# A nanobody against a DUF3717 protein from Massilia

The target was a DUF3717 domain-containing protein from Massilia, or possibly one domain of it: MLTVQELEAAINFWRHQAPARGNEYALSREVNVLARAYALMIFNRAASIDIDTLDASVRGLIESWRATNPHTD

The starting binder was a nanobody (VHH) of 118 residues: QVQLVESGGGLVQAGGSLRLSCAASGSDFSLYDVGWYRQAPGKQRDFLAVILTDGGTQYADSVKGRFTISRDNAKNTAYLQMNSLKVEDTAVYYCAALHRNILGPLYWGQGTQVTVSS

Co-folded model of the target and the binder:
Amino acid sequence: MLTVQELEAAINFWRHQAPARGNEYALSREVNVLARAYALMIFNRAASIDIDTLDASVRGLIESWRATNPHTD
Amino acid sequence: QVQLVESGGGLVQAGGSLRLSCAASGSDFSLYDVGWYRQAPGKQRDFLAVILTDGGTQYADSVKGRFTISRDNAKNTAYLQMNSLKVEDTAVYYCAALHRNILGPLYWGQGTQVTVSS
């Protein structure tokens, strides 16, 4: 399961690692991929989603974030 | 920060069509994902459709094929084209916006009433 709070943390992590190029509104590949999933969670008012239902690119970014941020708070 | 105003609601006969507008002000509309919802009396506010900043769309199954969401960034406006309207579509319709670069919450408009008569 992936909560909306976890997805927010992952987006903030990737935003910090891969800052936007050229202007403040240009998003990195990683942030753009996660931001689409986040928007769909927010508009559907989902508190959590099963990460196995996400496409492989989104799931891979979440798994990479978890591997570098292995705390359970 | 973004302000949203819905318009285009009203009374329509079943089988008819309406186009709702969601006009945005106070911020750069092109940076917002925009969605439409509706709420009938005594019911929860239901998701209908979203259009993302890149033009991608998603629809609730209940309206797929009948409703079309679109946007015109030059006019700071999103639209919901509603065709083949049914009495069950009677509700207050709301638009909502999410800044693509800022994590939640949604910004909401005030709503516009749609009433479908048989």

Residues are numbered sequentially along each chain, without an antibody numbering scheme. All structures and effects described here came from computation, and none was measured in an experiment.

## The site

The site was mostly helical. In the starting model, target F43 was surrounded by binder D33 from CDR1, V50 from CDR2, L98 and L106 from CDR3, and framework residues Y37 and F47. CDR2 also met target R36, L40 and N44, with a salt bridge from binder D54 to R36. CDR3 ran across target I42 and Y38 toward E8, I11 and R15.

Each mutant carried one mutation and was compared with the incumbent, the best design up to that point.

## The rim of CDR3 and CDR1

R100I replaced a CDR3 arginine that hydrogen-bonded to the backbone of target N32. Predicted affinity was essentially unchanged, and the starting design remained the incumbent. The isoleucine only grazed target R15 and A35, which suggests that the lost hydrogen bond had been worth little.

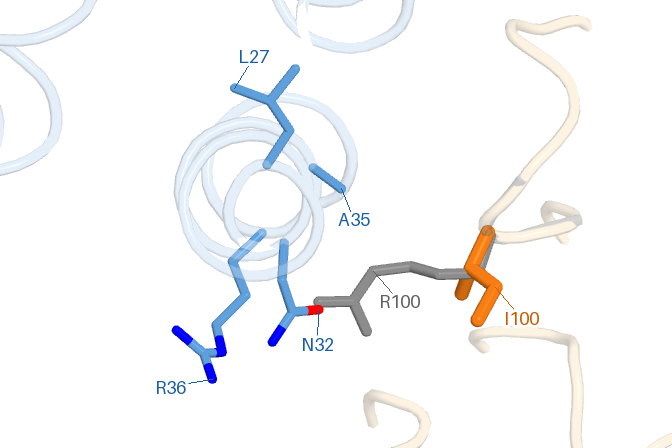
R100I beside target L27, N32, A35 and R36, with the old side chain in gray, the new one in orange and target residues in blue. In every panel, a dashed line is a polar contact in that particular model; only those that persist from model to model count as bonds in the text.

L31F changed a CDR1 leucine that had no consistent contact with the target. The mutation was computed to be highly unfavorable, and the mutant could not be placed reliably on the target. The contacts did not explain this, though a ring might have disturbed the shape of CDR1.

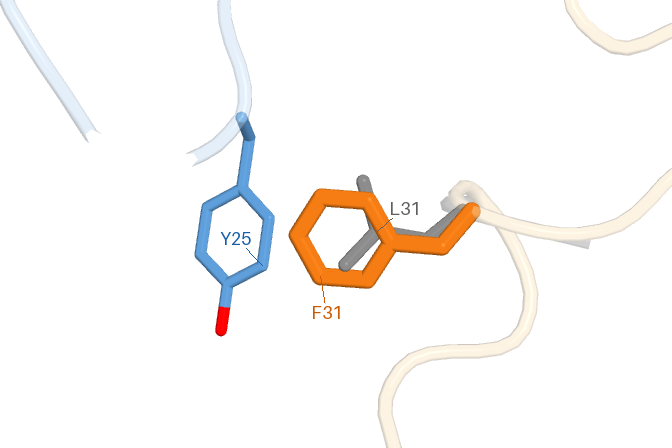
L31F with target Y25.

## CDR3 against target I42 and F43

L98Y put a tyrosine where the binder's leucine nestled among target Y38, A39, I42 and F43. The modelled interaction got weaker, and the binding geometry became uncertain. A space bounded by so many residues may have had little room for a long, rigid ring.

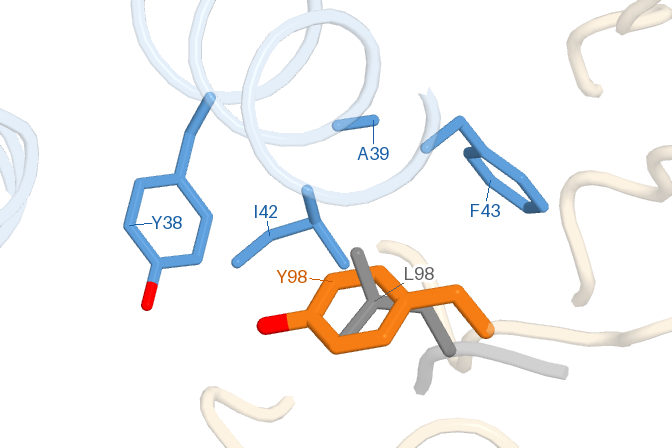
L98Y among target Y38, A39, I42 and F43.

L106A shortened the CDR3 leucine that lay against target I42 and F43. It was predicted to diminish binding, and no dependable complex emerged. Alanine probably could not reach far enough to cover these two hydrophobic side chains.

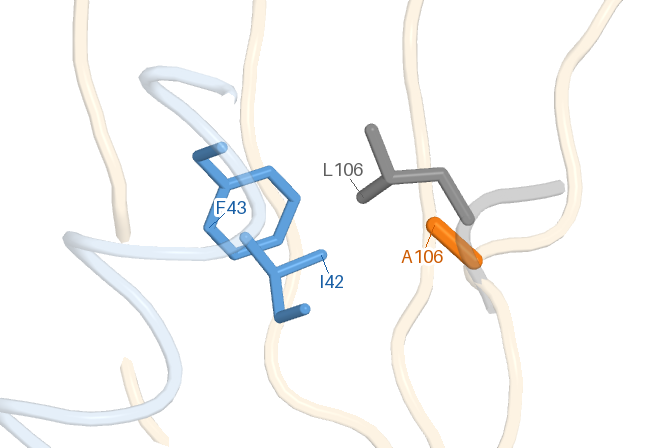
L106A next to target I42 and F43.

## CDR2 and the end of CDR1

G56S added a side chain to a CDR2 glycine that just brushed target R36. Predicted affinity was lower, with the mutant's placement left in doubt. Glycine allows backbone angles that other residues resist, so serine may have strained the loop that held binder D54 against R36.

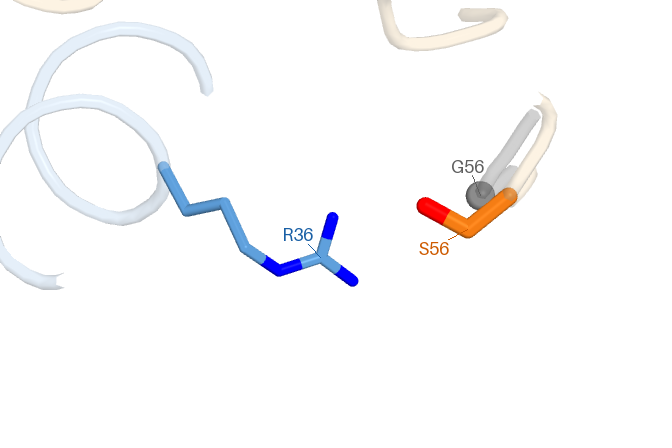
G56S near target R36.

L52Y exchanged the CDR2 leucine resting on target R36 for a tyrosine. The modelled interaction got much weaker and lacked a well-defined geometry. One possibility was that the hydroxyl at the tip of the ring found neither space nor a partner.

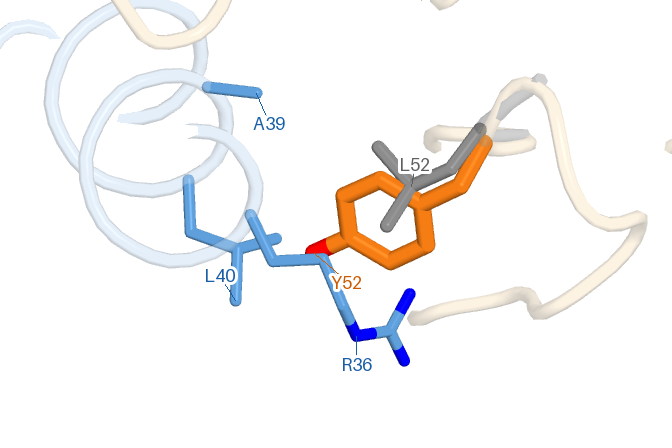
L52Y with target R36, A39 and L40.

G35S altered a CDR1 glycine in marginal contact with target F43. This was predicted to diminish binding sharply, and the model gave no trustworthy arrangement of the two chains. The absence of a side chain here may have been what left room for the F43 ring.

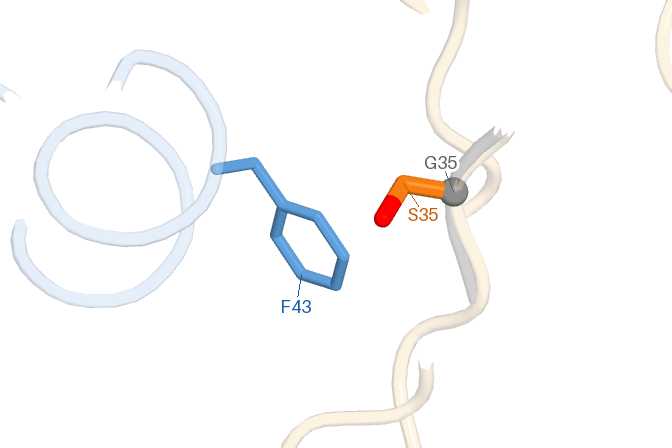
G35S beside target F43.

L52F returned to the leucine on target R36, this time with phenylalanine. The change was computed to be about neutral, so the incumbent stayed. The ring contacted target A39 and L40 as well as R36, but binder Q58 lost its hydrogen bond to target N44. Gain and loss may have cancelled, and the contrast with tyrosine pointed to the hydroxyl as a liability.

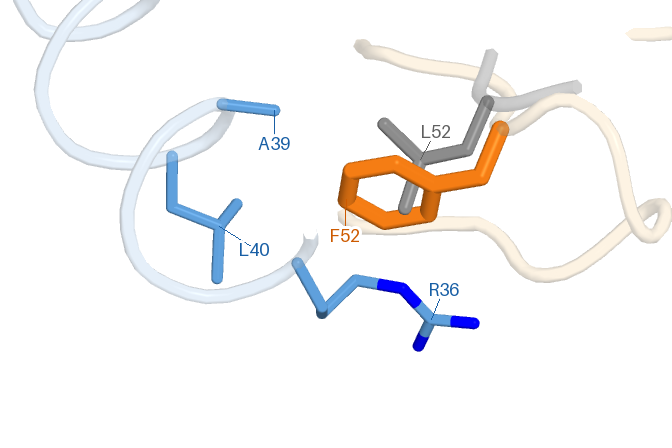
L52F against target R36, A39 and L40.

## CDR3 from target R15 to F43

N101P replaced a CDR3 asparagine whose backbone hydrogen-bonded to target R15. Predicted affinity was far lower, and the mutant did not settle into a credible position. Proline restricts the backbone, and here it may have bent the loop away from the shape that met R15.

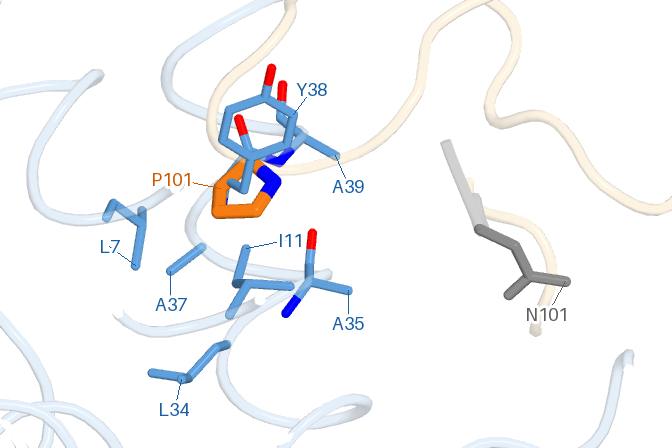
N101P with nearby target residues including I11, A35, Y38 and A39.

L98F placed phenylalanine at the leucine enclosed by target Y38, A39, I42 and F43. The mutation was computed to be strongly unfavorable, with no reliable binding mode. Since both aromatics fared poorly, the ring itself was the likelier problem, although it was unclear why phenylalanine cost more than tyrosine.

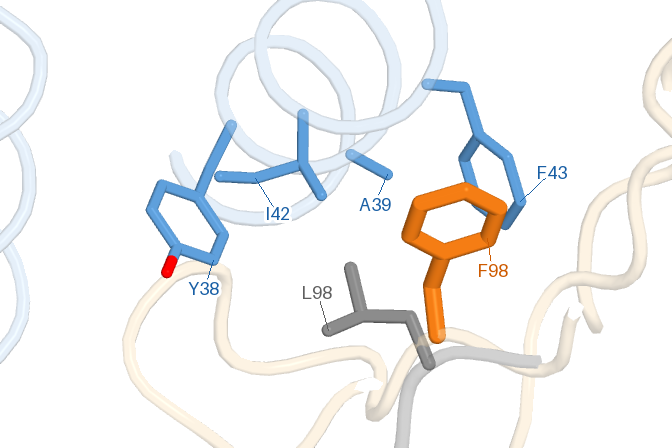
L98F among target Y38, A39, I42 and F43.

L106D put an acid in place of the leucine covering target I42 and F43. The modelled interaction got far weaker, and the complex was poorly defined. The penalty exceeded that of alanine, plausibly because aspartate both removed hydrophobic contact and brought a charge against a nonpolar surface.

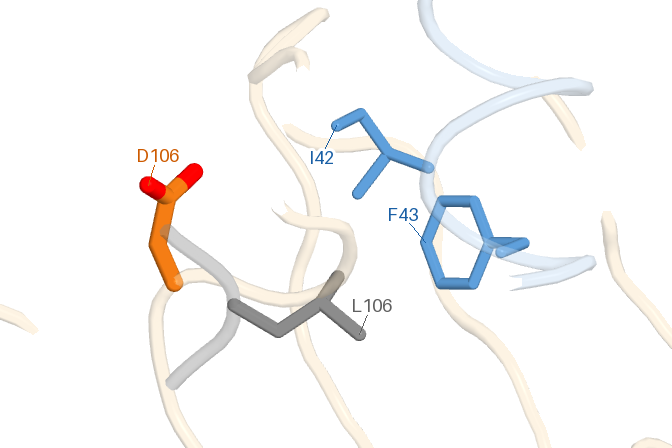
L106D next to target I42 and F43.

## CDR2 along target R36, L40 and N44

Q58N shortened a CDR2 glutamine that leaned on target L40 and hydrogen-bonded to target N44. It was predicted to diminish binding greatly, leaving the nanobody's position unresolved. Asparagine has the same amide on a chain one carbon shorter, so reach probably mattered.

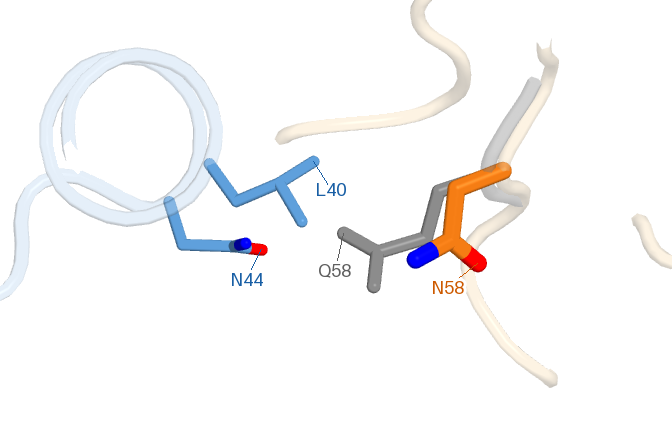
Q58N with target L40 and N44.

L52M swapped the branched leucine on target R36 for an unbranched methionine. Predicted affinity was much lower, and no convincing complex formed in the model. Hydrophobicity alone appeared insufficient at this position, where the more flexible chain may have fitted less well than leucine or phenylalanine.

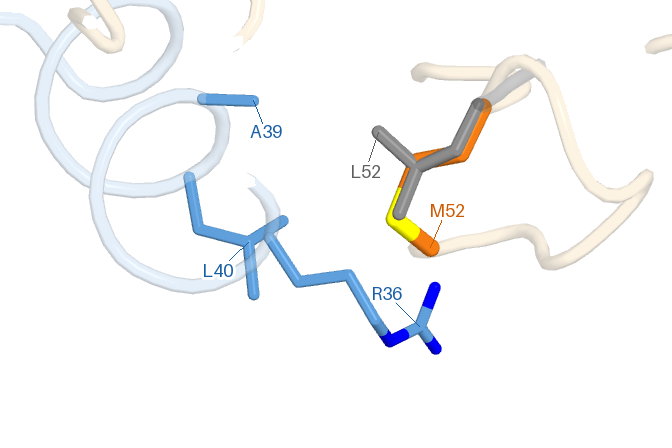
L52M near target R36, A39 and L40.

## CDR1 beside target F43

D33N turned a CDR1 aspartate lying against target F43 into its neutral amide. This was predicted to boost binding, and the mutant became the incumbent. N33 contacted F43 just as the aspartate had. The likely benefit was that a neutral group costs less than a carboxylate to shield from water beside an aromatic ring.

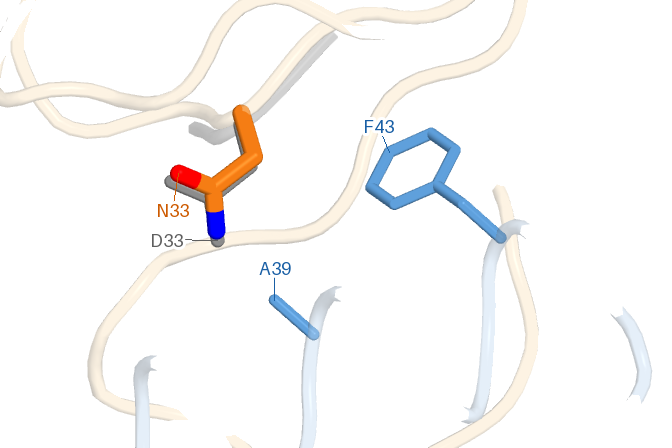
D33N with target A39 and F43.

V34R, made on the D33N design, replaced a CDR1 valine that only skimmed target F43. It was computed to be very unfavorable, and the mutant's orientation on the target was uncertain. This position usually points into a nanobody's core, so a long, charged side chain may have disrupted the binder's own structure.

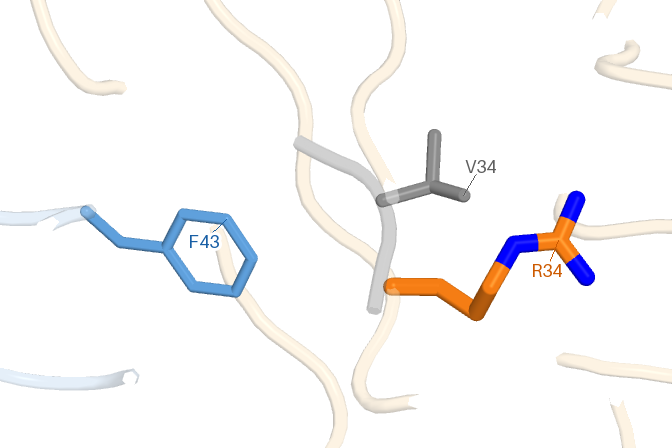
V34R near target F43.

## Binder position 52 over target R36 and L40

L52R substituted arginine for the leucine, which in the new incumbent touched target L40 as well as R36. The modelled interaction got much weaker, without a dependable placement. A positive charge beside R36 would be expected to repel it and might also compete for binder D54.

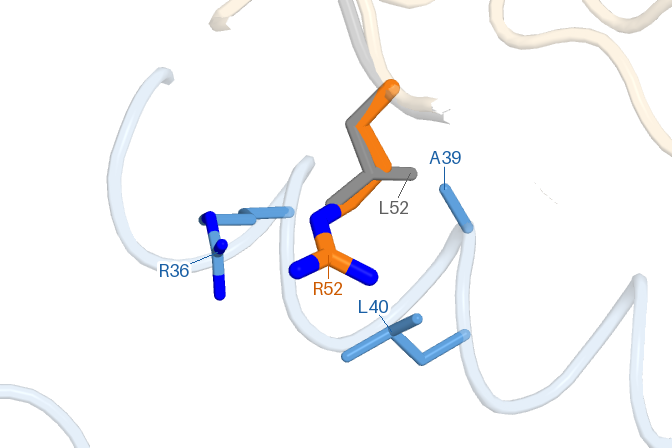
L52R with target R36, A39 and L40.

L52W brought tryptophan to the same spot on target R36 and L40. Predicted affinity was far lower. The indole contacted target R36, A39, L40 and F43, while the hydrogen bond from binder Q58 to target N44 disappeared, as it had with phenylalanine. The larger ring may have pushed its neighbors out of position, and touching more of the target did not compensate.

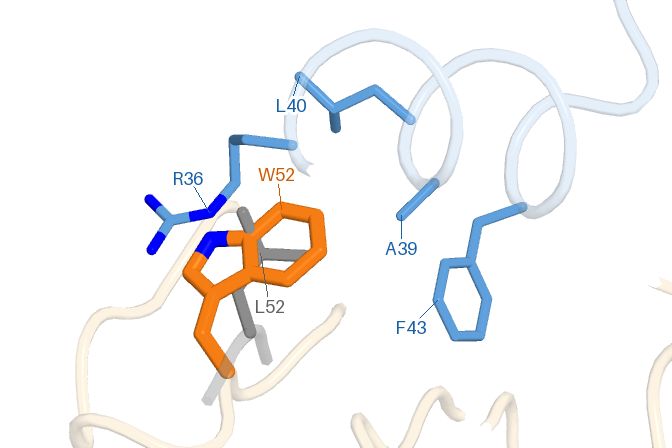
L52W against target R36, A39, L40 and F43.

## The tip of CDR3 at target I11 and Y38

L103F changed the CDR3 leucine that sat on target E8, I11 and Y38. The mutation was computed to be favorable and joined D33N in the incumbent. Phenylalanine kept those contacts and extended to target N12. This edge of the site seemed open enough for a flat ring to cover more surface, unlike the space around binder L98.

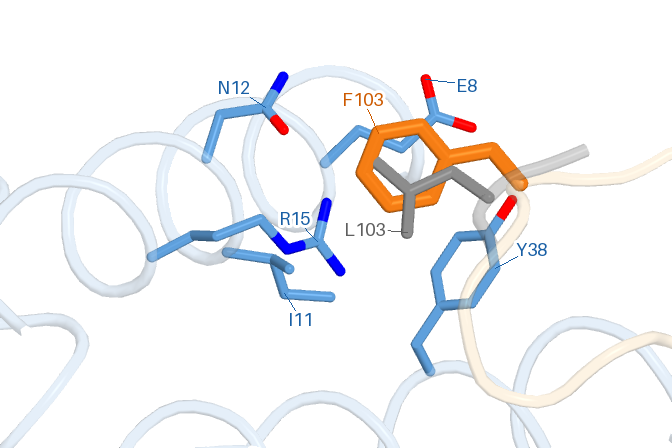
L103F with target E8, I11, N12, R15 and Y38.

I102P replaced the neighboring CDR3 isoleucine, which made only glancing contact with target Y38. The modelled interaction got stronger, and the mutation was kept. Proline fitted against target I11, A35 and Y38, and its backbone hydrogen-bonded to R15. Binder N101 also gained a hydrogen bond to R15, while binder L98 lost contact with Y38 and binder G104 lost its backbone hydrogen bond to that residue. Proline probably held the loop in a shape that suited this patch, in contrast to its effect one position earlier.

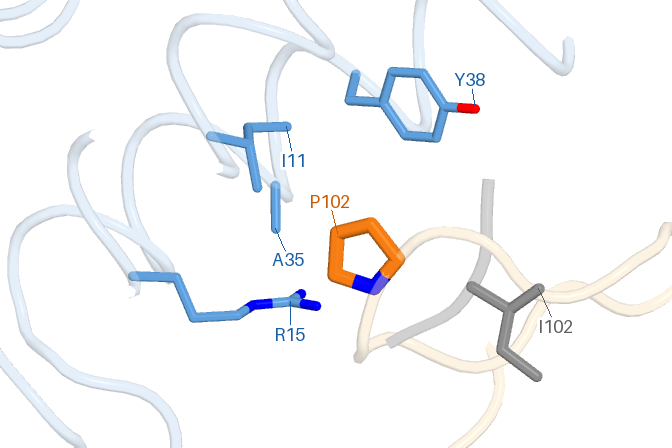
I102P among target I11, R15, A35 and Y38.

## The complete interface

The best design combined D33N, L103F and I102P: QVQLVESGGGLVQAGGSLRLSCAASGSDFSLYNVGWYRQAPGKQRDFLAVILTDGGTQYADSVKGRFTISRDNAKNTAYLQMNSLKVEDTAVYYCAALHRNPFGPLYWGQGTQVTVSS

Its predicted affinity was much higher than that of the starting design, although the modelled interface was only moderately certain. In this model, binder L31 touched target Y25, binder R100 hydrogen-bonded to the Y25 backbone, and binder N101 rested on target L27. The R45 residues of the two chains shared a backbone hydrogen bond, but their like charges lay close together.

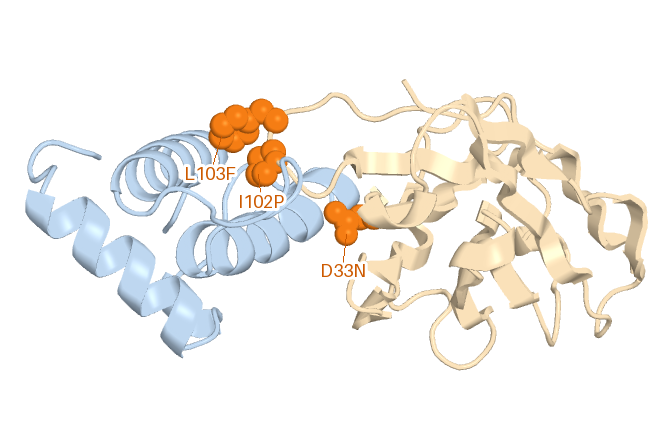
The final complex, with the target in pale blue, the binder in pale orange and the side chains that differ from the start as orange spheres.

## What the predictions favored

The predictions favored a close-fitting, uncharged surround for target F43 and I42: leucines at binder 98 and 106, asparagine over aspartate at 33, and V34 and G35 left intact. Binder Y37, F47 and V50 completed that surround, though they were never varied.

Along target R36, L40 and N44, the preferred CDR2 had leucine at 52, with phenylalanine a roughly equal alternative, glycine at 56 and the full reach of glutamine at 58. The salt bridge from binder D54 persisted but was not tested. At target I11, R15 and Y38, the models preferred proline at binder 102 and phenylalanine at 103, with N101 retained. Binder position 100 accepted isoleucine about as well as arginine in the starting design.

The predictions argued against aromatic rings at binder 31 and 98, shorter side chains at 58 and 106, proline at 101, and tyrosine, tryptophan or methionine at 52. They also disfavored introducing a charge at 34, 52 or 106. Added bulk paid off in the models only at the tip of CDR3, while the region around target F43 favored keeping side-chain size as it was.